Client: The target is a pantoate–beta-alanine ligase-like protein from flowering plants, with this sequence: MSLPINKSLSIAKFAVQTGQVSCKELINSVMQEISESGGKIDYAEIEDQESLEAVEEIKKPIVFCIAAWFGKVRLIDDIEISV

The starting binder is a nanobody, numbered sequentially along its chain: QVQLAETGGGLVQPGGARTLSCAASESISSFHFIGWYRQAPGKPRELVAEIRRSGEEVYGDSLKGRFTISRDNAANTVNLQMNNLAPEDTALYYCNAVVRRRGRMREYWGQGTQVTVSS

How does it sit?

Consultant: Every structure and change in binding here is computed, not measured. The nanobody covers a face made mostly of strands. Its Phe33, in CDR1, rests on target Tyr43, Ala67 and Arg74, while His32 hydrogen-bonds to target Glu47. In CDR2, Glu50, Arg52 and Arg53 form salt bridges with target Arg74, Asp42 and Glu47, respectively. CDR3 reaches across target Val63, Cys65, Ile76, Asp78 and Glu80.

Client: In which direction does Arg52Lys push binding?

Consultant: Downward, by prediction. Binder Arg52 lies against target Tyr43 and holds Asp42 by a salt bridge and a backbone hydrogen bond. The lysine design has no reliable placement. Charge is preserved, so arginine's broad, hydrogen-bonding tip probably matters.

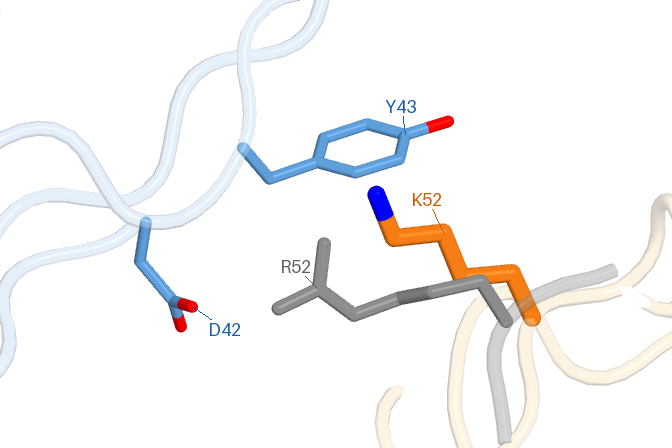
Arg52Lys beside target Asp42 and Tyr43, with the old side chain gray, the new one orange and target residues blue. In every panel, a dashed line is a polar contact in that particular model; a bond that most other predictions lack is treated as absent in the text.

Client: Does Phe31Leu tend to improve or spoil binding?

Consultant: It is predicted to spoil it. This CDR1 phenylalanine has no lasting target contact, yet with leucine the pose becomes uncertain. The contacts don't explain why.

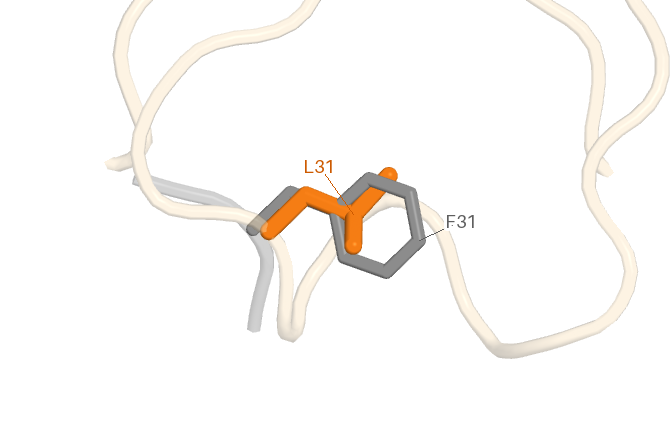
Phe31Leu overlaid on the earlier pose, with no target residue close enough to show.

Client: Rate Met105Lys as a modification.

Consultant: Harmful, the predictions say. Met105 in CDR3 lies against target Cys65 and Asp78, and its backbone hydrogen-bonds to Asp78. Lysine yields no dependable pose, perhaps because a charged tip suits this partly nonpolar surface poorly.

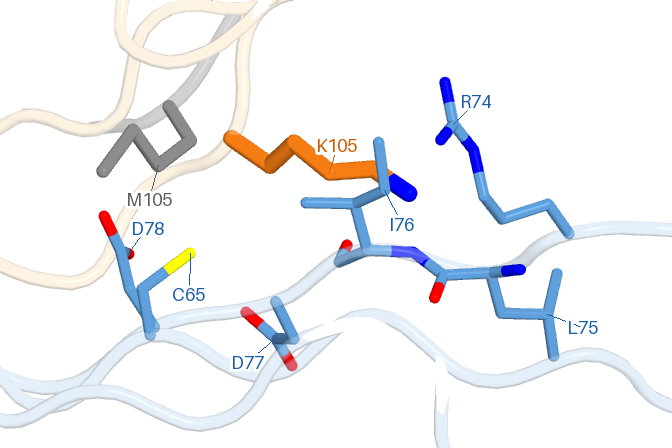
Met105Lys overlaid on the earlier pose, near target Cys65, Ile76 and Asp78.

Client: Does His32Leu+Val99Leu weaken or strengthen the association?

Consultant: It strengthens the modelled association and becomes the current lead. Binder position 32 trades a hydrogen bond to target Glu47 for nonpolar contact with Tyr43, and binder Arg53 loses its bond to the backbone of target Leu52. Position 99 in CDR3 has no steady contact either way. The new packing may help, but the substitutions arrive together.

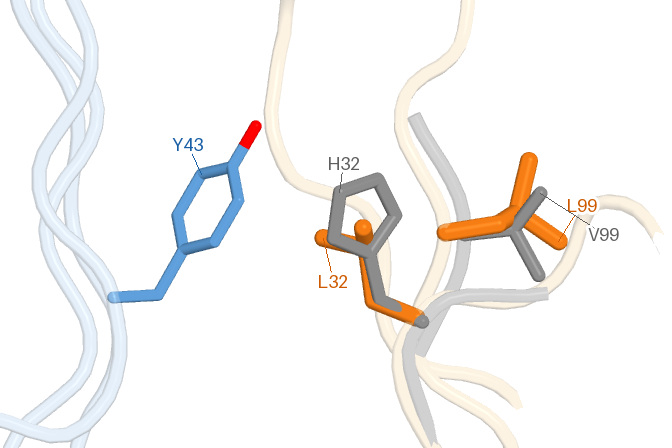
His32Leu+Val99Leu near target Tyr43, with the old binder overlaid on the new pose.

Client: What consequence does Leu99Val+Arg106Tyr have?

Consultant: Hardly any; predicted binding is about the same, and the current lead stays. Position 99 remains uninvolved, and CDR3 position 106 merely loses a faint touch on target Ile76. Neither seems important, though opposing effects could cancel.

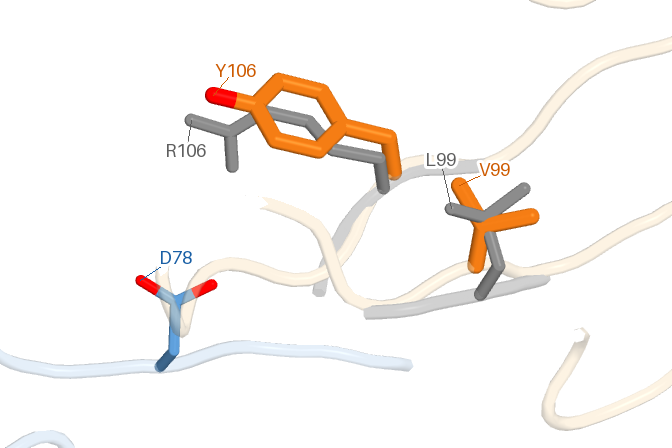
Leu99Val+Arg106Tyr, with target Asp78.

Client: What does Arg104His do to affinity?

Consultant: It raises the predicted affinity and joins the current lead. Arg104 in CDR3 forms salt bridges with target Asp78 and Glu80. Histidine still lies against both, but hydrogen-bonds to them instead. A compact polar ring may fit here better than a long charged chain.

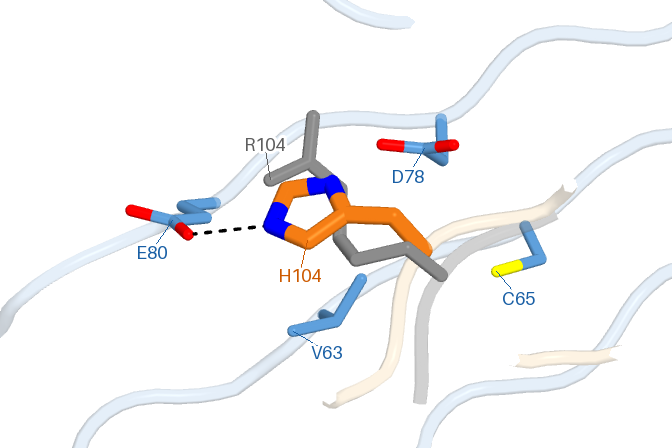
Arg104His among target Val63, Cys65, Asp78 and Glu80.

Client: Which way does Gly103Leu move binding?

Consultant: Downward in the prediction. Gly103 in CDR3 only grazes target Leu52, Val63 and Cys65. Leucine gains contact with target Gln49 and Glu80, but binder Arg100 comes away from target Glu47. The loop may need glycine's small size or flexibility.

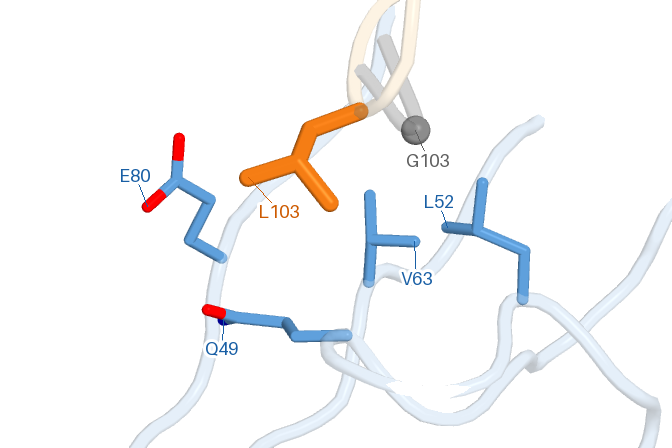
Gly103Leu with target Gln49, Leu52, Val63 and Glu80.

Client: Would Asn96Arg+Gly103Ser improve or spoil binding?

Consultant: It is expected to spoil it badly, leaving no trustworthy pose. Asn96, at the base of CDR3, just brushes target Arg74, so arginine there could bring like charges together. Serine might also constrain the loop, and the two effects cannot be separated.

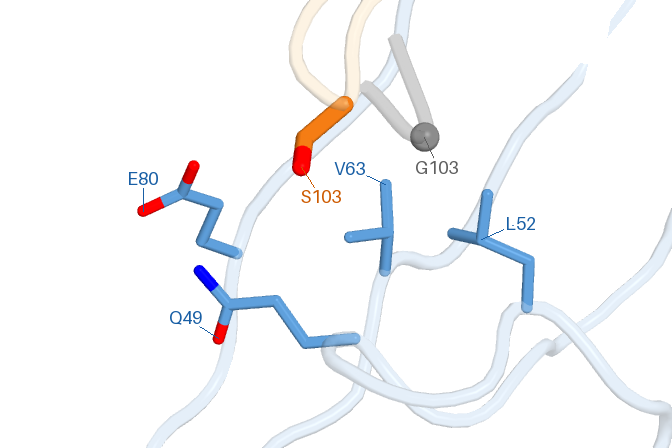
Gly103Ser overlaid on the earlier pose, near target Gln49, Leu52, Val63 and Glu80.

Client: How do you rate Phe33Val+Val98Glu?

Consultant: Very harmful, as modelled, with no settled pose. Valine at 33 probably cannot cover target Tyr43, Ala67 and Arg74 as the ring does. Val98 in CDR3 lightly touches target Arg74 and Ile76, and glutamate would put charge beside that isoleucine. Either could be responsible.

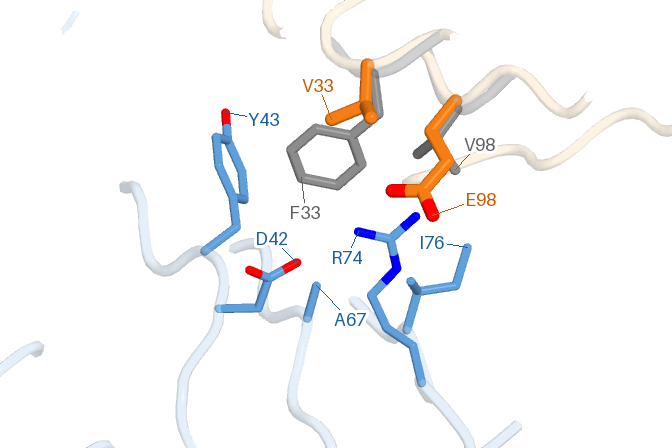
Phe33Val+Val98Glu overlaid on the earlier pose, near target Tyr43, Ala67, Arg74 and Ile76.

Client: Does Phe33Met+Val98Ile weaken or strengthen the association?

Consultant: It weakens the predicted association. Methionine keeps contact with target Arg74 but loses Tyr43 and Ala67, while isoleucine touches as lightly as valine does. That points toward the missing ring, without isolating it.

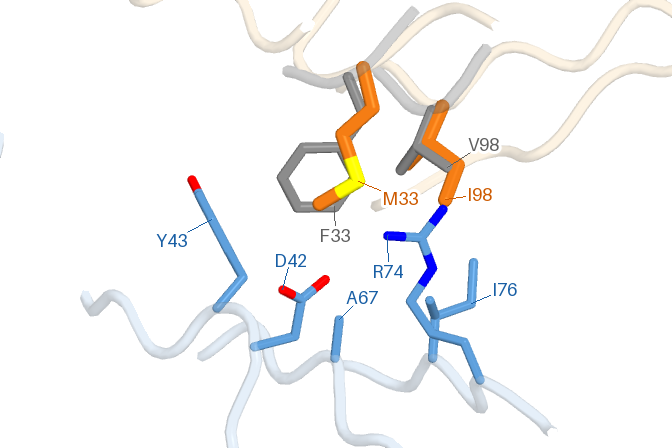
Phe33Met+Val98Ile with target Tyr43, Ala67, Arg74 and Ile76.

Client: What follows from Arg102Leu?

Consultant: Computed binding becomes weaker. Both side chains at this CDR3 position only skim target Leu52, so contacts offer no explanation. Losing positive charge near an acidic face is one possibility.

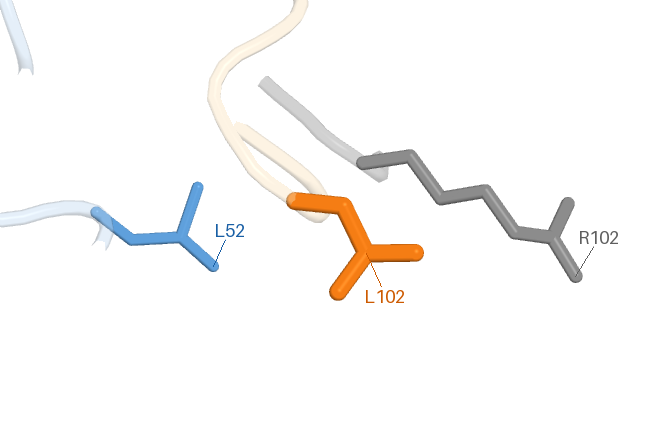
Arg102Leu beside target Leu52.

Client: What does Met105Tyr do to affinity?

Consultant: It greatly raises the predicted affinity, making this the current lead. By this stage Met105 rests on target Tyr43, Cys65 and Ile76. Tyrosine rests on Cys65 and Asp78, keeps the backbone bond to Asp78 and adds a hydrogen bond to Glu47. A ring with a polar tip seems to suit this mixed surface.

The pose shifts too. Binder Arg100 leaves target Glu47 and Cys65, gaining a salt bridge with Glu80, contact with Leu52 and a hydrogen bond to the Gln49 backbone.

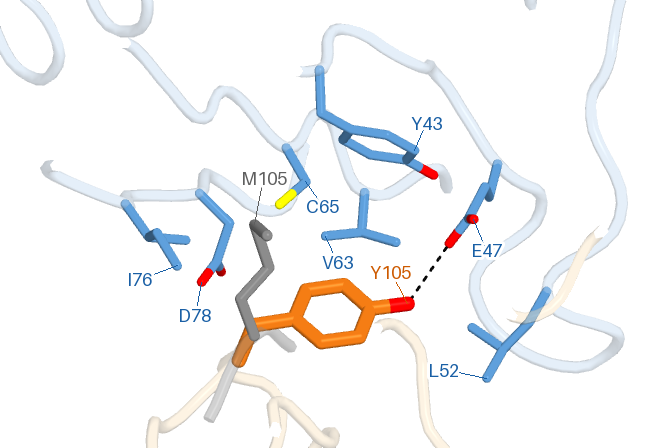
Met105Tyr among target Tyr43, Glu47, Cys65, Ile76 and Asp78.

Client: In which direction does Tyr105Lys push binding?

Consultant: Sharply downward, by prediction. Lysine keeps none of tyrosine's contacts. Binder Arg100 gains target Val63 but loses its bonds to Gln49 and Glu80, and binder His104 releases target Asp78. Tyrosine appears to steady the surrounding loop.

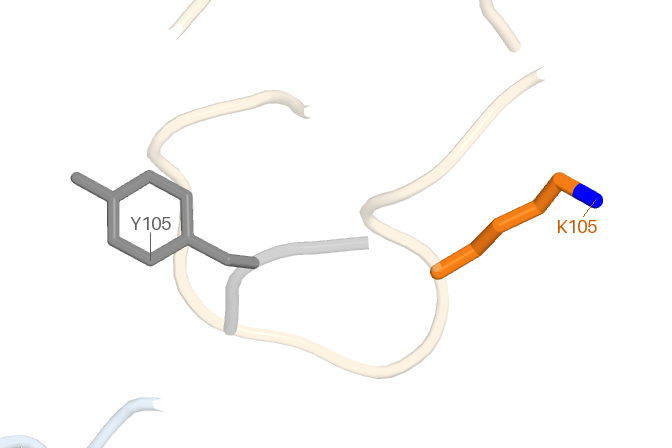
Tyr105Lys with the old binder overlaid on the new pose and no target residue close enough to show.

Client: Does Leu32Tyr+Arg100Lys tend to improve or spoil binding?

Consultant: It is predicted to spoil it severely, and the placement becomes unreliable. Tyrosine may crowd target Tyr43, where leucine fits, and lysine may fail to link target Gln49, Leu52 and Glu80 as arginine does. Neither is tested alone.

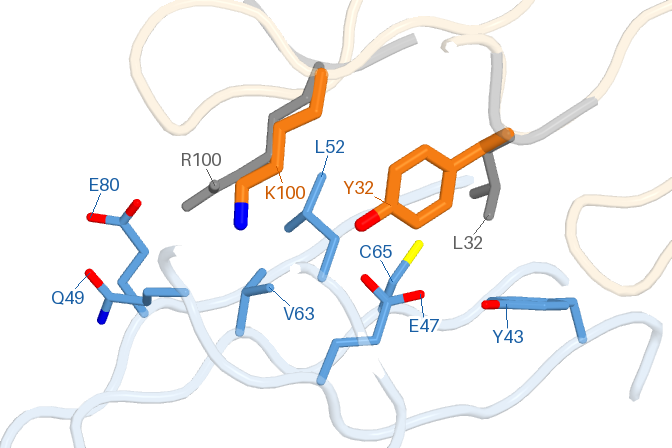
Leu32Tyr+Arg100Lys overlaid on the earlier pose, near target Tyr43, Gln49, Leu52 and Glu80.

Client: Rate Phe33Glu.

Consultant: Very harmful, according to the prediction, with no convincing pose. Phe33 now covers target Tyr43, Ala67, Arg74 and Ile76. Glutamate might pair with Arg74, but that apparently cannot replace the ring's nonpolar contact.

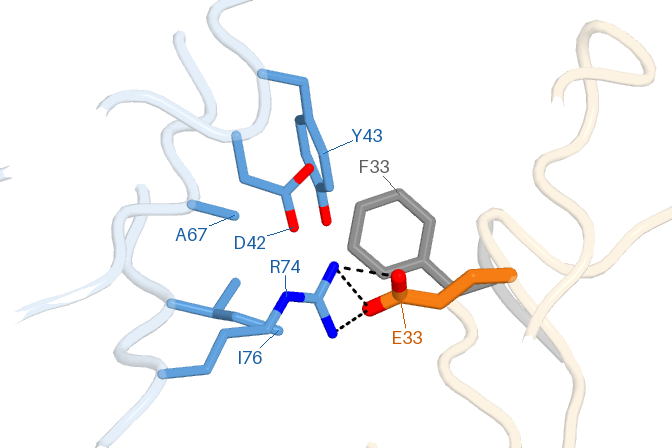
Phe33Glu with target Asp42, Tyr43, Ala67, Arg74 and Ile76.

Client: Does Phe33Lys weaken or strengthen the association?

Consultant: It greatly weakens the modelled association, again without a secure pose. With both charges faring badly on this patch, the likely common cause is losing the ring.

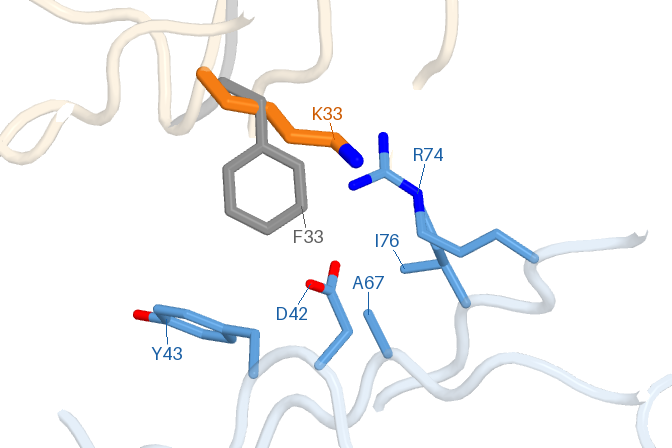
Phe33Lys overlaid on the earlier pose, near target Tyr43, Ala67, Arg74 and Ile76.

Client: What consequence does Arg52His+Gly103Asp have?

Consultant: Predicted binding becomes much weaker. Histidine touches target Asp42 and Tyr43 and hydrogen-bonds to Asp42, but the salt bridge disappears. Aspartate loses glycine's light contact with target Asp78 and Glu80, which may repel it.

Elsewhere, binder Leu32 gains target Cys65 and Ile76, and binder Arg100 gains target Asp78 but releases the Gln49 backbone. The binder's Tyr37 loses its hydrogen bond to target Arg74, and its Val98 leaves target Ile76. Either substitution could drive this rearrangement.

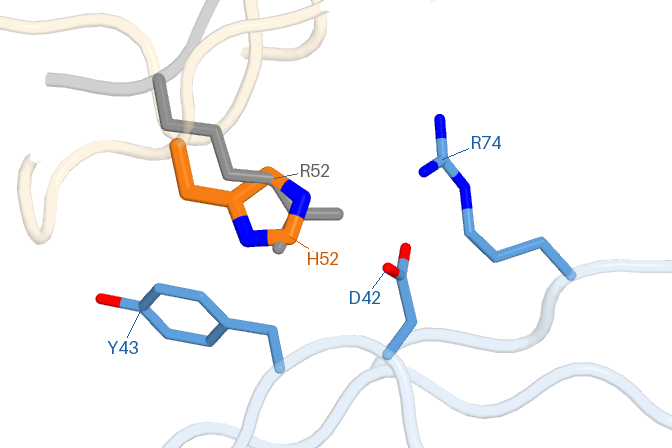
Arg52His beside target Asp42, Tyr43 and Arg74.

Client: What does Leu32Asp+Tyr105Asn do to affinity?

Consultant: It lowers the expected affinity steeply and leaves the pose unresolved. Aspartate puts charge where leucine meets target Tyr43, and asparagine is probably too short to span target Cys65, Asp78 and Glu47. Their separate shares are unknown.

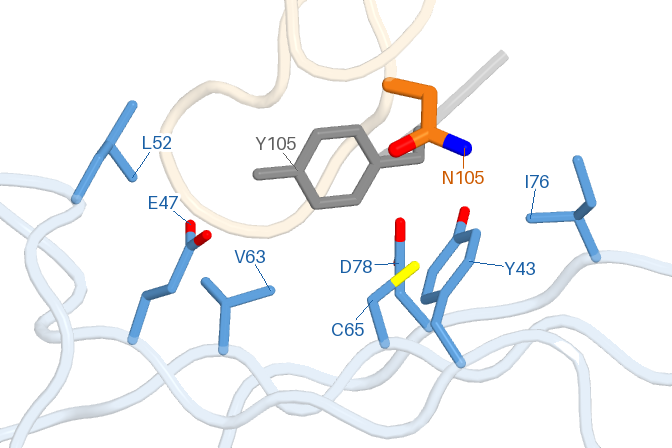
Tyr105Asn among target Glu47, Cys65, Ile76 and Asp78.

Client: Which way does His104Tyr push binding?

Consultant: Far downward, as computed. Histidine's hydrogen bond to target Asp78 disappears, and tyrosine finds no steady partner. Binder Tyr105 gains contact with target Ile76 and a bond to Asp78 but loses Glu47, while binder Arg100 leaves target Gln49 and Leu52. The larger ring may disturb the loop's fit.

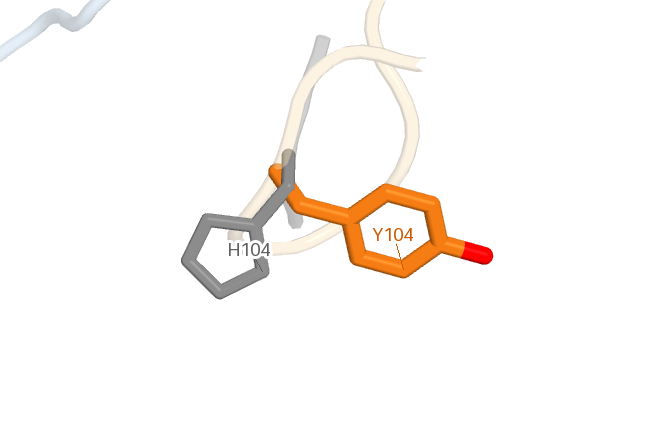
His104Tyr with the old binder overlaid on the new pose and no target residue close enough to show.

Client: Which design comes out best overall?

Consultant: The one carrying His32Leu+Val99Leu+Arg104His+Met105Tyr. It is predicted to bind far better than the start, with a confidently modelled interface. Its sequence is: QVQLAETGGGLVQPGGARTLSCAASESISSFLFIGWYRQAPGKPRELVAEIRRSGEEVYGDSLKGRFTISRDNAANTVNLQMNNLAPEDTALYYCNAVLRRRGHYREYWGQGTQVTVSS

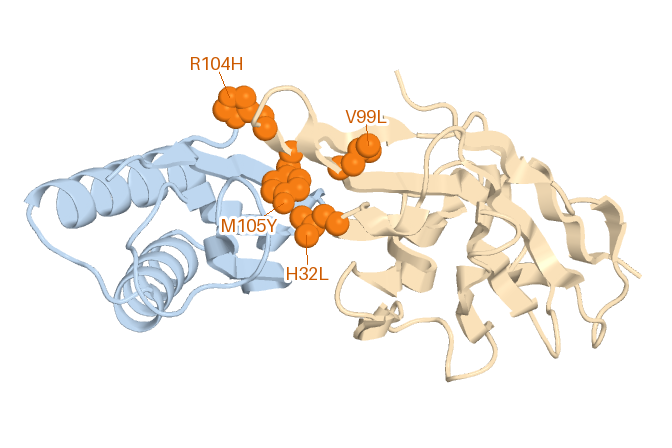
The whole final complex, with the target pale blue, the binder pale orange and side chains that differ from the start as orange spheres.

Client: What does this target want from a binder?

Consultant: The predictions favor nonpolar cover in the middle and well-placed polar partners around it. Binder position 33 needs phenylalanine's ring over target Tyr43, Ala67, Arg74 and Ile76. Leucine at 32 appears to complement it, though its benefit is never isolated. Position 105 favors tyrosine, lying on target Cys65 and Asp78 while bonding to Glu47, and 104 favors histidine beside Asp78.

Arginine is preferred at binder position 52 for target Asp42, and probably at 100 for target Gln49 and Glu80. The binder's Tyr37 and Glu50 hold target Arg74, and its Arg53 pairs with target Glu47, although none is varied.

The predictions argue against charge at 33, lysine at 52 or 105, tyrosine at 104 and replacing Gly103. They also favor keeping Phe31 and Arg102, even though neither makes much contact with the target.